# Designing a minibinder for a Limnobacter Spore Coat Protein U domain

The target is a Spore Coat Protein U domain protein from Limnobacter.

Target sequence: MKFRSTFAQLLAVASLGLITGSAMAATATGNLNVSAVVADYCELGTTSVSLNLGSYVPTAQSSMSAAIQVRCTVGTAANVGLGYGSNASGTNRRLKHATDSTVFLSYELYKPDGTTIWQAPGEAGVVTFTGNGSSQGFNVTGKIPSNQWSIKTGNYSDTVLITVTFPEP

Starting binder: DLRELERELEIYRARLEDAARNAGSPGRRRAYEEALPIVEPLIRRVRRLRSMDPEARRPRVERLVRLSDSLKASVDVILASD

This is the structural model for those sequences.
Amino acid sequence: MKFRSTFAQLLAVASLGLITGSAMAATATGNLNVSAVVADYCELGTTSVSLNLGSYVPTAQSSMSAAIQVRCTVGTAANVGLGYGSNASGTNRRLKHATDSTVFLSYELYKPDGTTIWQAPGEAGVVTFTGNGSSQGFNVTGKIPSNQWSIKTGNYSDTVLITVTFPEP
Amino acid sequence: DLRELERELEIYRARLEDAARNAGSPGRRRAYEEALPIVEPLIRRVRRLRSMDPEARRPRVERLVRLSDSLKASVDVILASD
């Protein structure tokens, strides 16, 4: 009958064993605050758009269309303006004869509605839109009015600056 | 290299200014002058980005190069169309 000290030692070991809740790893937490900004941004689909108004005879208007492709980030408020070309008389657009720099053929450029004149940056006649992240097409219609009889035969051309205006990023 | 891009844009501005001064008609001068307000902000953006940390500016540099390439292509056509 000498087991009393052995029981006391076993109870002390059992009591220490119950502190095994510390076997689970302690955790410490914090927050990493991550942020980014998506800029307003636009670009033209091509750096050059061709609009060939075809053959002109004074008895009929020439009318042809092309698409200006623009891609902007979603929500970018933008507009497209068209300059008056290299050969304008005031705001009247003109094609220049290839070999006679004194001969011009009047034409005009229309917004996607086909009837409103497409004007230069900062003017009322720009095309306003909101970017949707995809390529957005805007038809430009060029028209050569009938009854231009004081012209030479030959090739005529003009160059018009396309400007996409959007907020500075 | 942003220093090279700045130099290129300054050359394009100078070419447009010279073309406007020597334009053979009011319409031709206007065409050159329509491009100048587009070039000036790009030059200012390049100068601003040169003062930034290279890693922080990298996405802005890529966008600026794209816009500058588009402008250079447009101006090349305008200057050649005389």

Every structure here is predicted, and every outcome comes from scoring those predicted interfaces, not from measurement.

## Around the target's Ser86 loop

Trial 1. How does A31V/E34D/D82E compare with the starting binder, the first template?

Result: It ranks worse, and the model cannot place it confidently. In the template, Ala31 rests on target Ser86, Glu34 hydrogen-bonds to the backbone of target Tyr84, and Asp82 grazes target Lys96. Aspartate, one carbon shorter than glutamate, may not reach Tyr84.

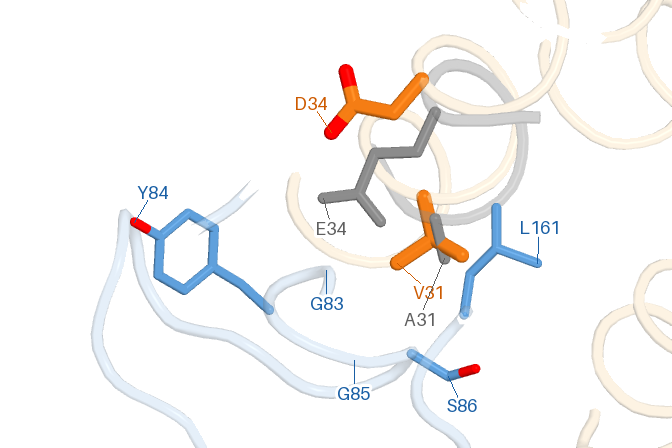
A31V and E34D near target Gly83, Tyr84 and Ser86, with old side chains gray, new ones orange and target residues blue. Dashes in these pictures mark polar contacts in a single prediction; a bond that most other predictions lack is treated as absent in the text.

Trial 2. What does A31L/S74V/S81I do?

Result: It ranks better and becomes the template. On helix 2, Leu31 covers target Gly85 as well as Ser86. On helix 3, Ile81 settles against target Thr159, while Val74 remains marginal. The added nonpolar packing plausibly outweighs two losses: Arg28's side-chain bond to target Ser86 and Ile78's contact with target Leu161.

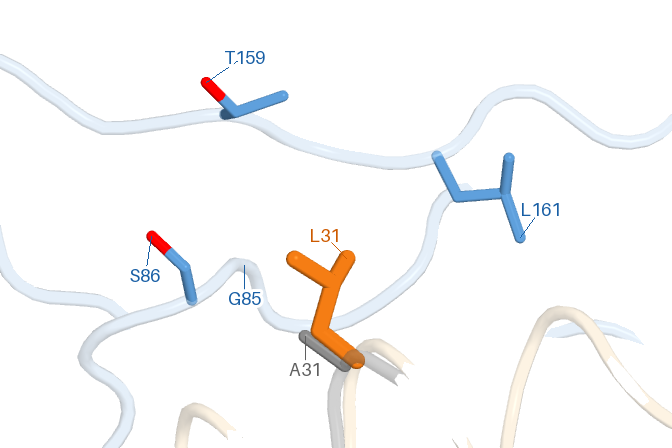
A31L beside target Gly85, Ser86, Thr159 and Leu161.

## Near target Tyr41 and Glu168

Trial 3. Where does R28N/P41R/R63I rank?

Result: Far worse than the template. The binder's Asn28 keeps the backbone bond to target Ser86, Arg41 only skims target Glu168, and Ile63 still meets target Tyr41. Elsewhere, Glu34 loses its hold on target Gly83 and Tyr84, and Leu31 leaves target Gly85, which may explain the drop.

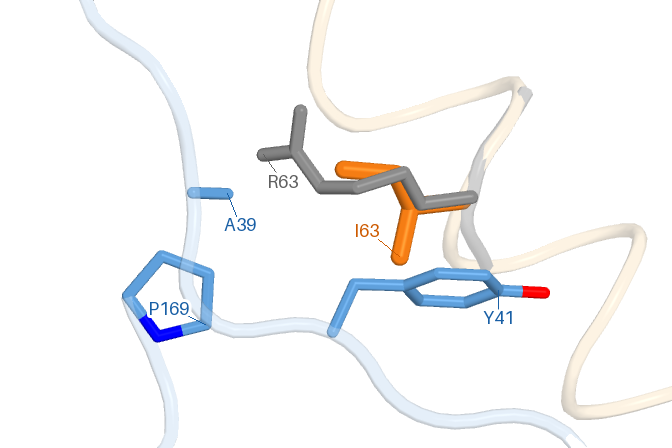
R63I beside target Ala39, Tyr41 and Pro169.

Trial 4. How does R45A/R63F/I81L fare?

Result: By the model, it is less likely to bind. Ala45 gives up arginine's packing on target Glu168, although the binder's Arg44 gains a salt bridge there and Arg48 bonds to the backbone of target Pro169. Phe63 and Leu81 keep their partners, target Tyr41 and Thr159, but Leu31 slips off target Gly85. These mixed changes point to no single cause.

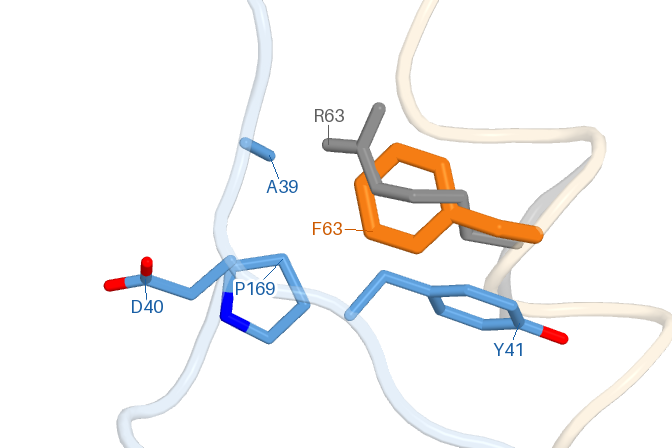
R63F beside target Ala39, Asp40, Tyr41 and Pro169.

## From the Ser86 loop to target Thr47

Trial 5. What follows from G24S/R28T/V46A/A73E?

Result: The design is more likely to bind, by the model, and becomes the template. Thr28 keeps the backbone bond to target Ser86, adds a side-chain bond to that residue's backbone, and removes a positive charge near target Lys96. Glu73 hydrogen-bonds to target Thr47, where alanine only packed. Either edit could contribute, while positions 24 and 46 make no lasting contact.

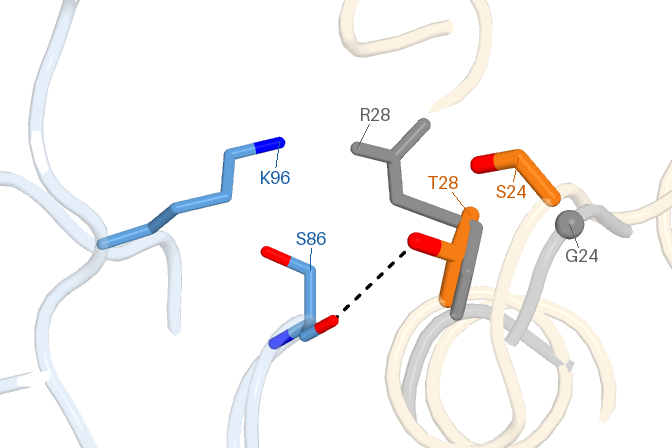
R28T and G24S near target Ser86 and Lys96.

Trial 6. How does the model judge G27N/L31E/E34P/R63V?

Result: It ranks far worse, with no reliable placement. The template's Gly27 lies near target residues 85 to 88, where a side chain may not fit. Glu31 puts charge at a packing site, Pro34 removes the group bonding to target Tyr84 and may bend helix 2, and Val63 shortens the side chain facing target Tyr41.

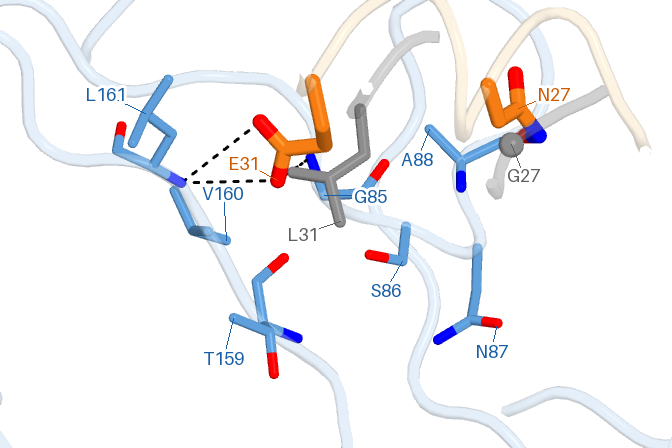
L31E and G27N near target Gly85, Ser86, Asn87 and Leu161.

Trial 7. What is the effect of G27E/E34L/R63W/V74L?

Result: Binding is far less likely, by the model, and the pose is uncertain. Leu34 has no polar group for the backbone of target Tyr84, and Glu27 may crowd the neighboring loop. Trp63 and Leu74 add bulk where the template meets target Tyr41 and Thr47.

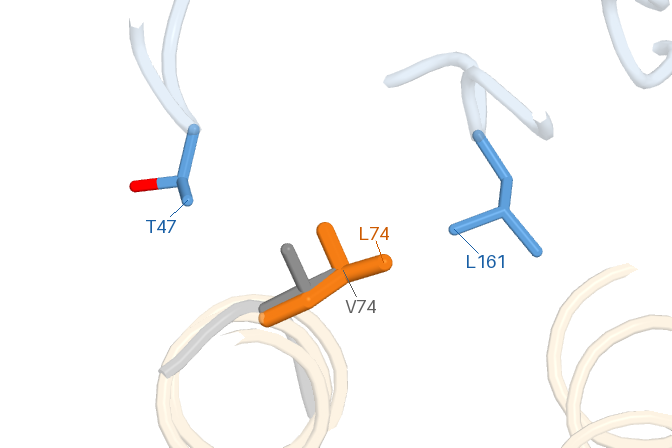
V74L near target Thr47 and Leu161, with the variant overlaid on the template's pose.

Trial 8. How does S25K/L31I/R66I compare?

Result: It ranks far worse. Lys25 gains a bond to the backbone of target Ser101, and Ile31 touches target Gly85 and Thr159 besides Ser86. Ile66, however, cannot form arginine's salt bridge with target Glu43. That loss may outweigh the new contacts.

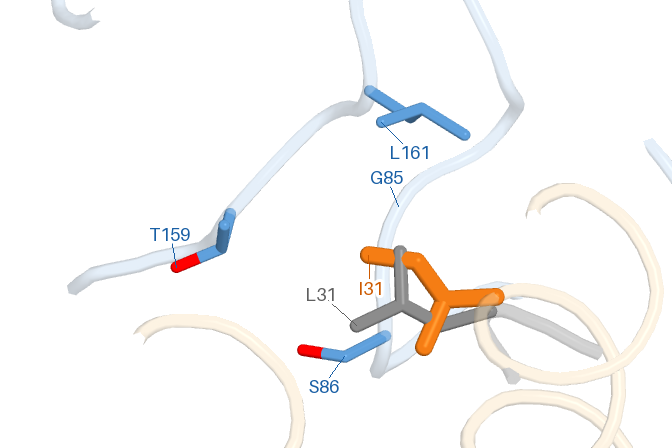
L31I beside target Gly85, Ser86, Thr159 and Leu161.

Trial 9. What happens with S25M/R30I/V74I?

Result: The ranking is far worse, and no dependable pose emerges. Isoleucine cannot reproduce Arg30's hydrogen bond to the backbone of target Gly90, a possible cause. The other edits enlarge Ser25, which brushes target Ser86, and Val74, which rests on target Thr47.

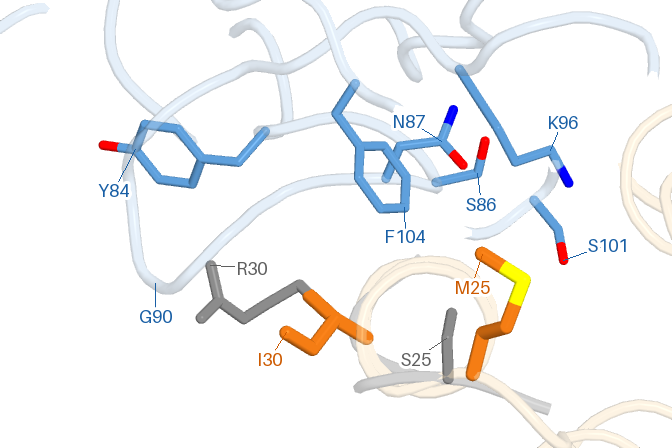
S25M and R30I near target Tyr84, Ser86, Gly90 and Lys96.

Trial 10. Where does G27E/E34Q/R66K/E73A land?

Result: It is far less likely to bind, by the model, which finds no convincing placement. Gln34 keeps glutamate's length without its charge, and Lys66 shortens the partner of target Glu43. Ala73 cannot hydrogen-bond to target Thr47, and Glu27 again adds bulk beside the Ser86 loop. Their effects cannot be separated.

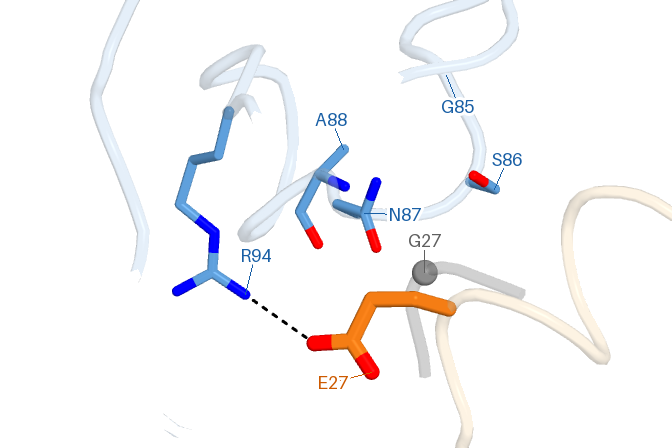
G27E beside target Gly85, Ser86, Asn87, Ala88 and Arg94.

## Across target Leu161, Thr163 and Tyr41

Trial 11. How does A35L/R63K/I81L rank?

Result: Far worse, with an unresolved pose. The template's Ala35 lies just at the edge of target Leu161, so leucine may crowd it. Lys63 keeps the charge but lacks arginine's flat tip, which may suit the ring of target Tyr41. Leu81 reshapes the side chain facing target Ser86 and Thr159.

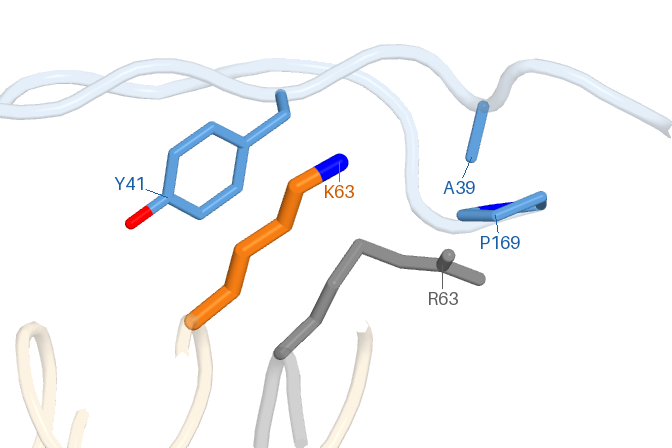
R63K beside target Ala39, Tyr41 and Pro169.

Trial 12. What does I38V/S51K/R60A change?

Result: It ranks better and becomes the template. Ile38 packed against target Leu161 and Thr163, whereas the smaller Val38 only grazes Thr163. Positions 51 and 60 make no stable contact before or after. The contacts do not explain this gain.

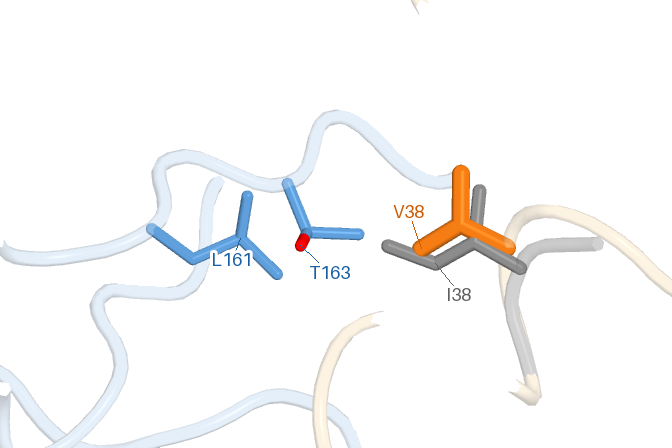
I38V beside target Leu161 and Thr163.

Trial 13. How does L67K/E73Q/I78V fare?

Result: The model rates it far less likely to bind. Lys67 still lies against target Tyr41 and Phe166, Gln73 still bonds to target Thr47, and Val78 loses only a faint touch on target Thr159. With contacts so similar, the cost may lie in putting a charge where leucine met two aromatic rings.

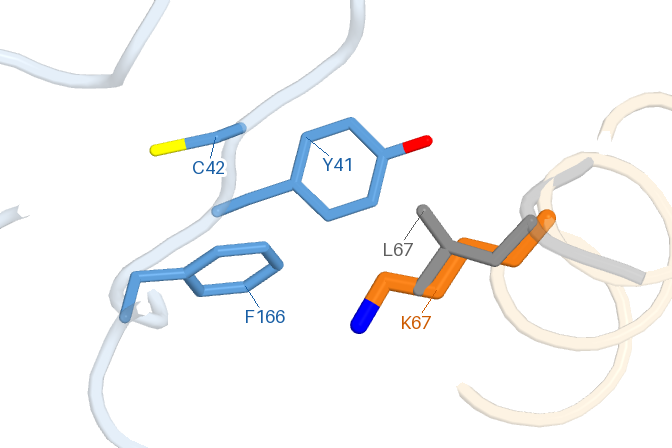
L67K beside target Tyr41, Cys42 and Phe166.

## Along both binder helices

Trial 14. What comes of T28V/L31F/R63K?

Result: A far worse ranking. Val28 keeps the backbone bond to target Ser86 but lacks threonine's hydrogen-bonding hydroxyl. Phe31 spreads onto target Gly85 and Thr159, and Lys63 stays on target Tyr41. The binder's Arg45, Val74 and Ile81 leave target Glu168, Thr47 and Ser86 respectively, while other contacts form, suggesting that the helices shift.

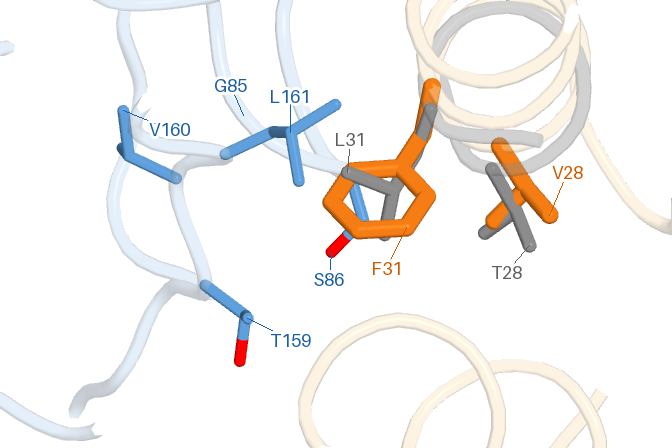
L31F and T28V near target Gly85, Ser86, Thr159 and Leu161.

Trial 15. How is E34D/V38M/R63E judged?

Result: It ranks far worse and cannot be placed with confidence. Asp34 again shortens the reach toward target Tyr84, Met38 adds length near target Thr163, and Glu63 reverses the charge beside target Tyr41. Any of these could be responsible.

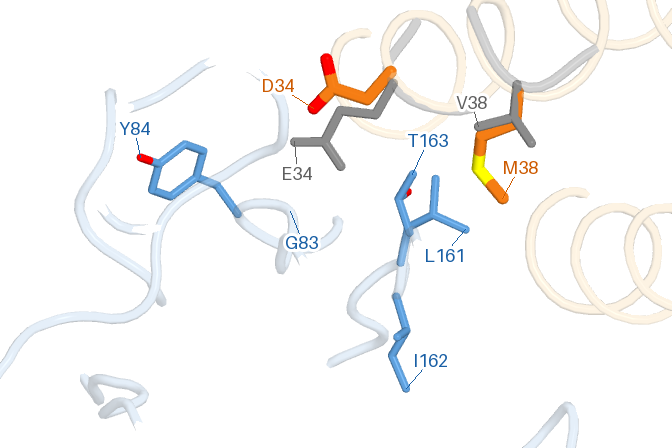
E34D and V38M near target Gly83, Tyr84, Leu161 and Thr163, with the variant overlaid on the template's pose.

Trial 16. How does T28R/L67Q/E73R compare?

Result: By the model, binding is less likely. Arg28 loses both bonds to target Ser86 and brings positive charge back near target Lys96. Gln67 keeps target Tyr41 but loses Phe166, and Arg73 no longer bonds to target Thr47. A new salt bridge from the binder's Arg30 to target Glu123 apparently does not compensate.

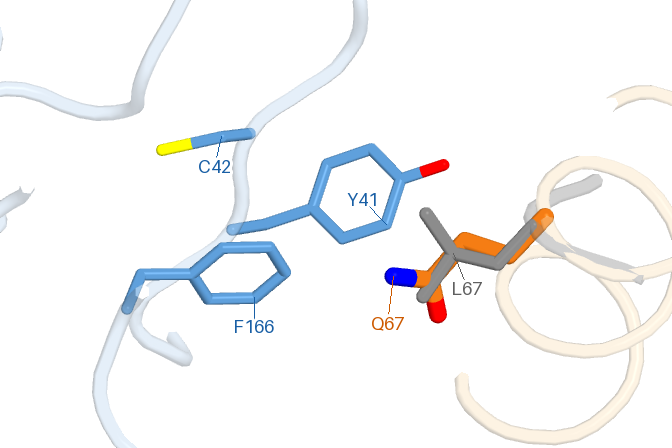
L67Q beside target Tyr41, Cys42 and Phe166.

Trial 17. What does G27Q/R30L/E34D/L67E do?

Result: It ranks far worse, without a trustworthy pose. Gln27 may crowd the Ser86 loop, Leu30 cannot supply the bond to target Gly90, and Asp34 may fall short of target Tyr84. Glu67 brings charge to the aromatic patch of target Tyr41 and Phe166.

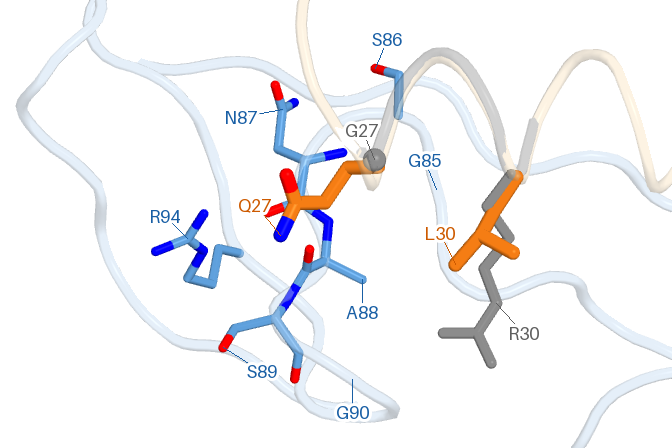
G27Q and R30L near target Gly85, Ser86, Asn87 and Gly90, with the variant overlaid on the template's pose.

## The whole interface

The best design carries the edits of trials 2, 5 and 12. It ranks far better than the start, with a confidently predicted interface.

Final binder: DLRELERELEIYRARLEDAARNASSPGTRRLYEEALPVVEPLIRRARRLRKMDPEARRPAVERLVRLSDSLKEVVDVILAID

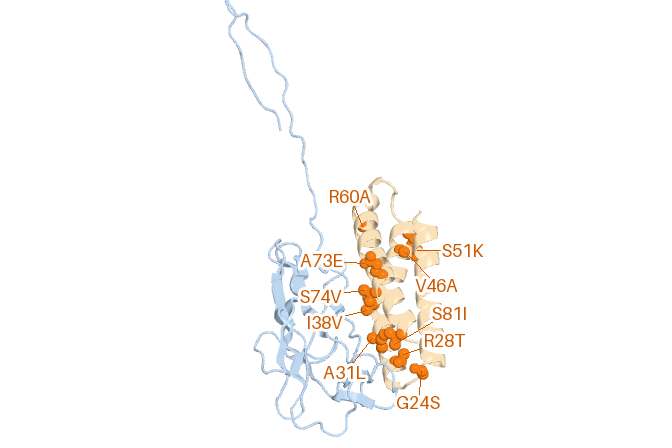
The final complex, with the target pale blue, the binder pale orange and side chains that differ from the start shown as orange spheres.

Because edits always come in groups, preferences at single positions are inferences. On helix 2, the predictions favor side chains that hydrogen-bond to the target's loop backbone: Thr28 to Ser86, Arg30 to Gly90 and Glu34 to Tyr84. Leu31 packs on target Ser86, and small residues seem to suit binder positions 27, 35 and 38. Farther along, Arg45 and Arg48 meet target Glu168, the latter through a salt bridge.

On helix 3, the predictions favor Arg63 against target Tyr41, Arg66 paired with target Glu43, and nonpolar Leu67 on target Tyr41 and Phe166. Glu73 bonds to target Thr47, Val74 packs on the same residue, and Ile81 covers target Ser86 and Thr159.

The predictions argue against adding a side chain at binder position 27, replacing Glu34 or Arg63 even with close relatives, and putting polar or charged residues at 67. Extra packing alone is a poor guide, since designs with isoleucine or phenylalanine at 31 touch more of the target there yet rank far worse.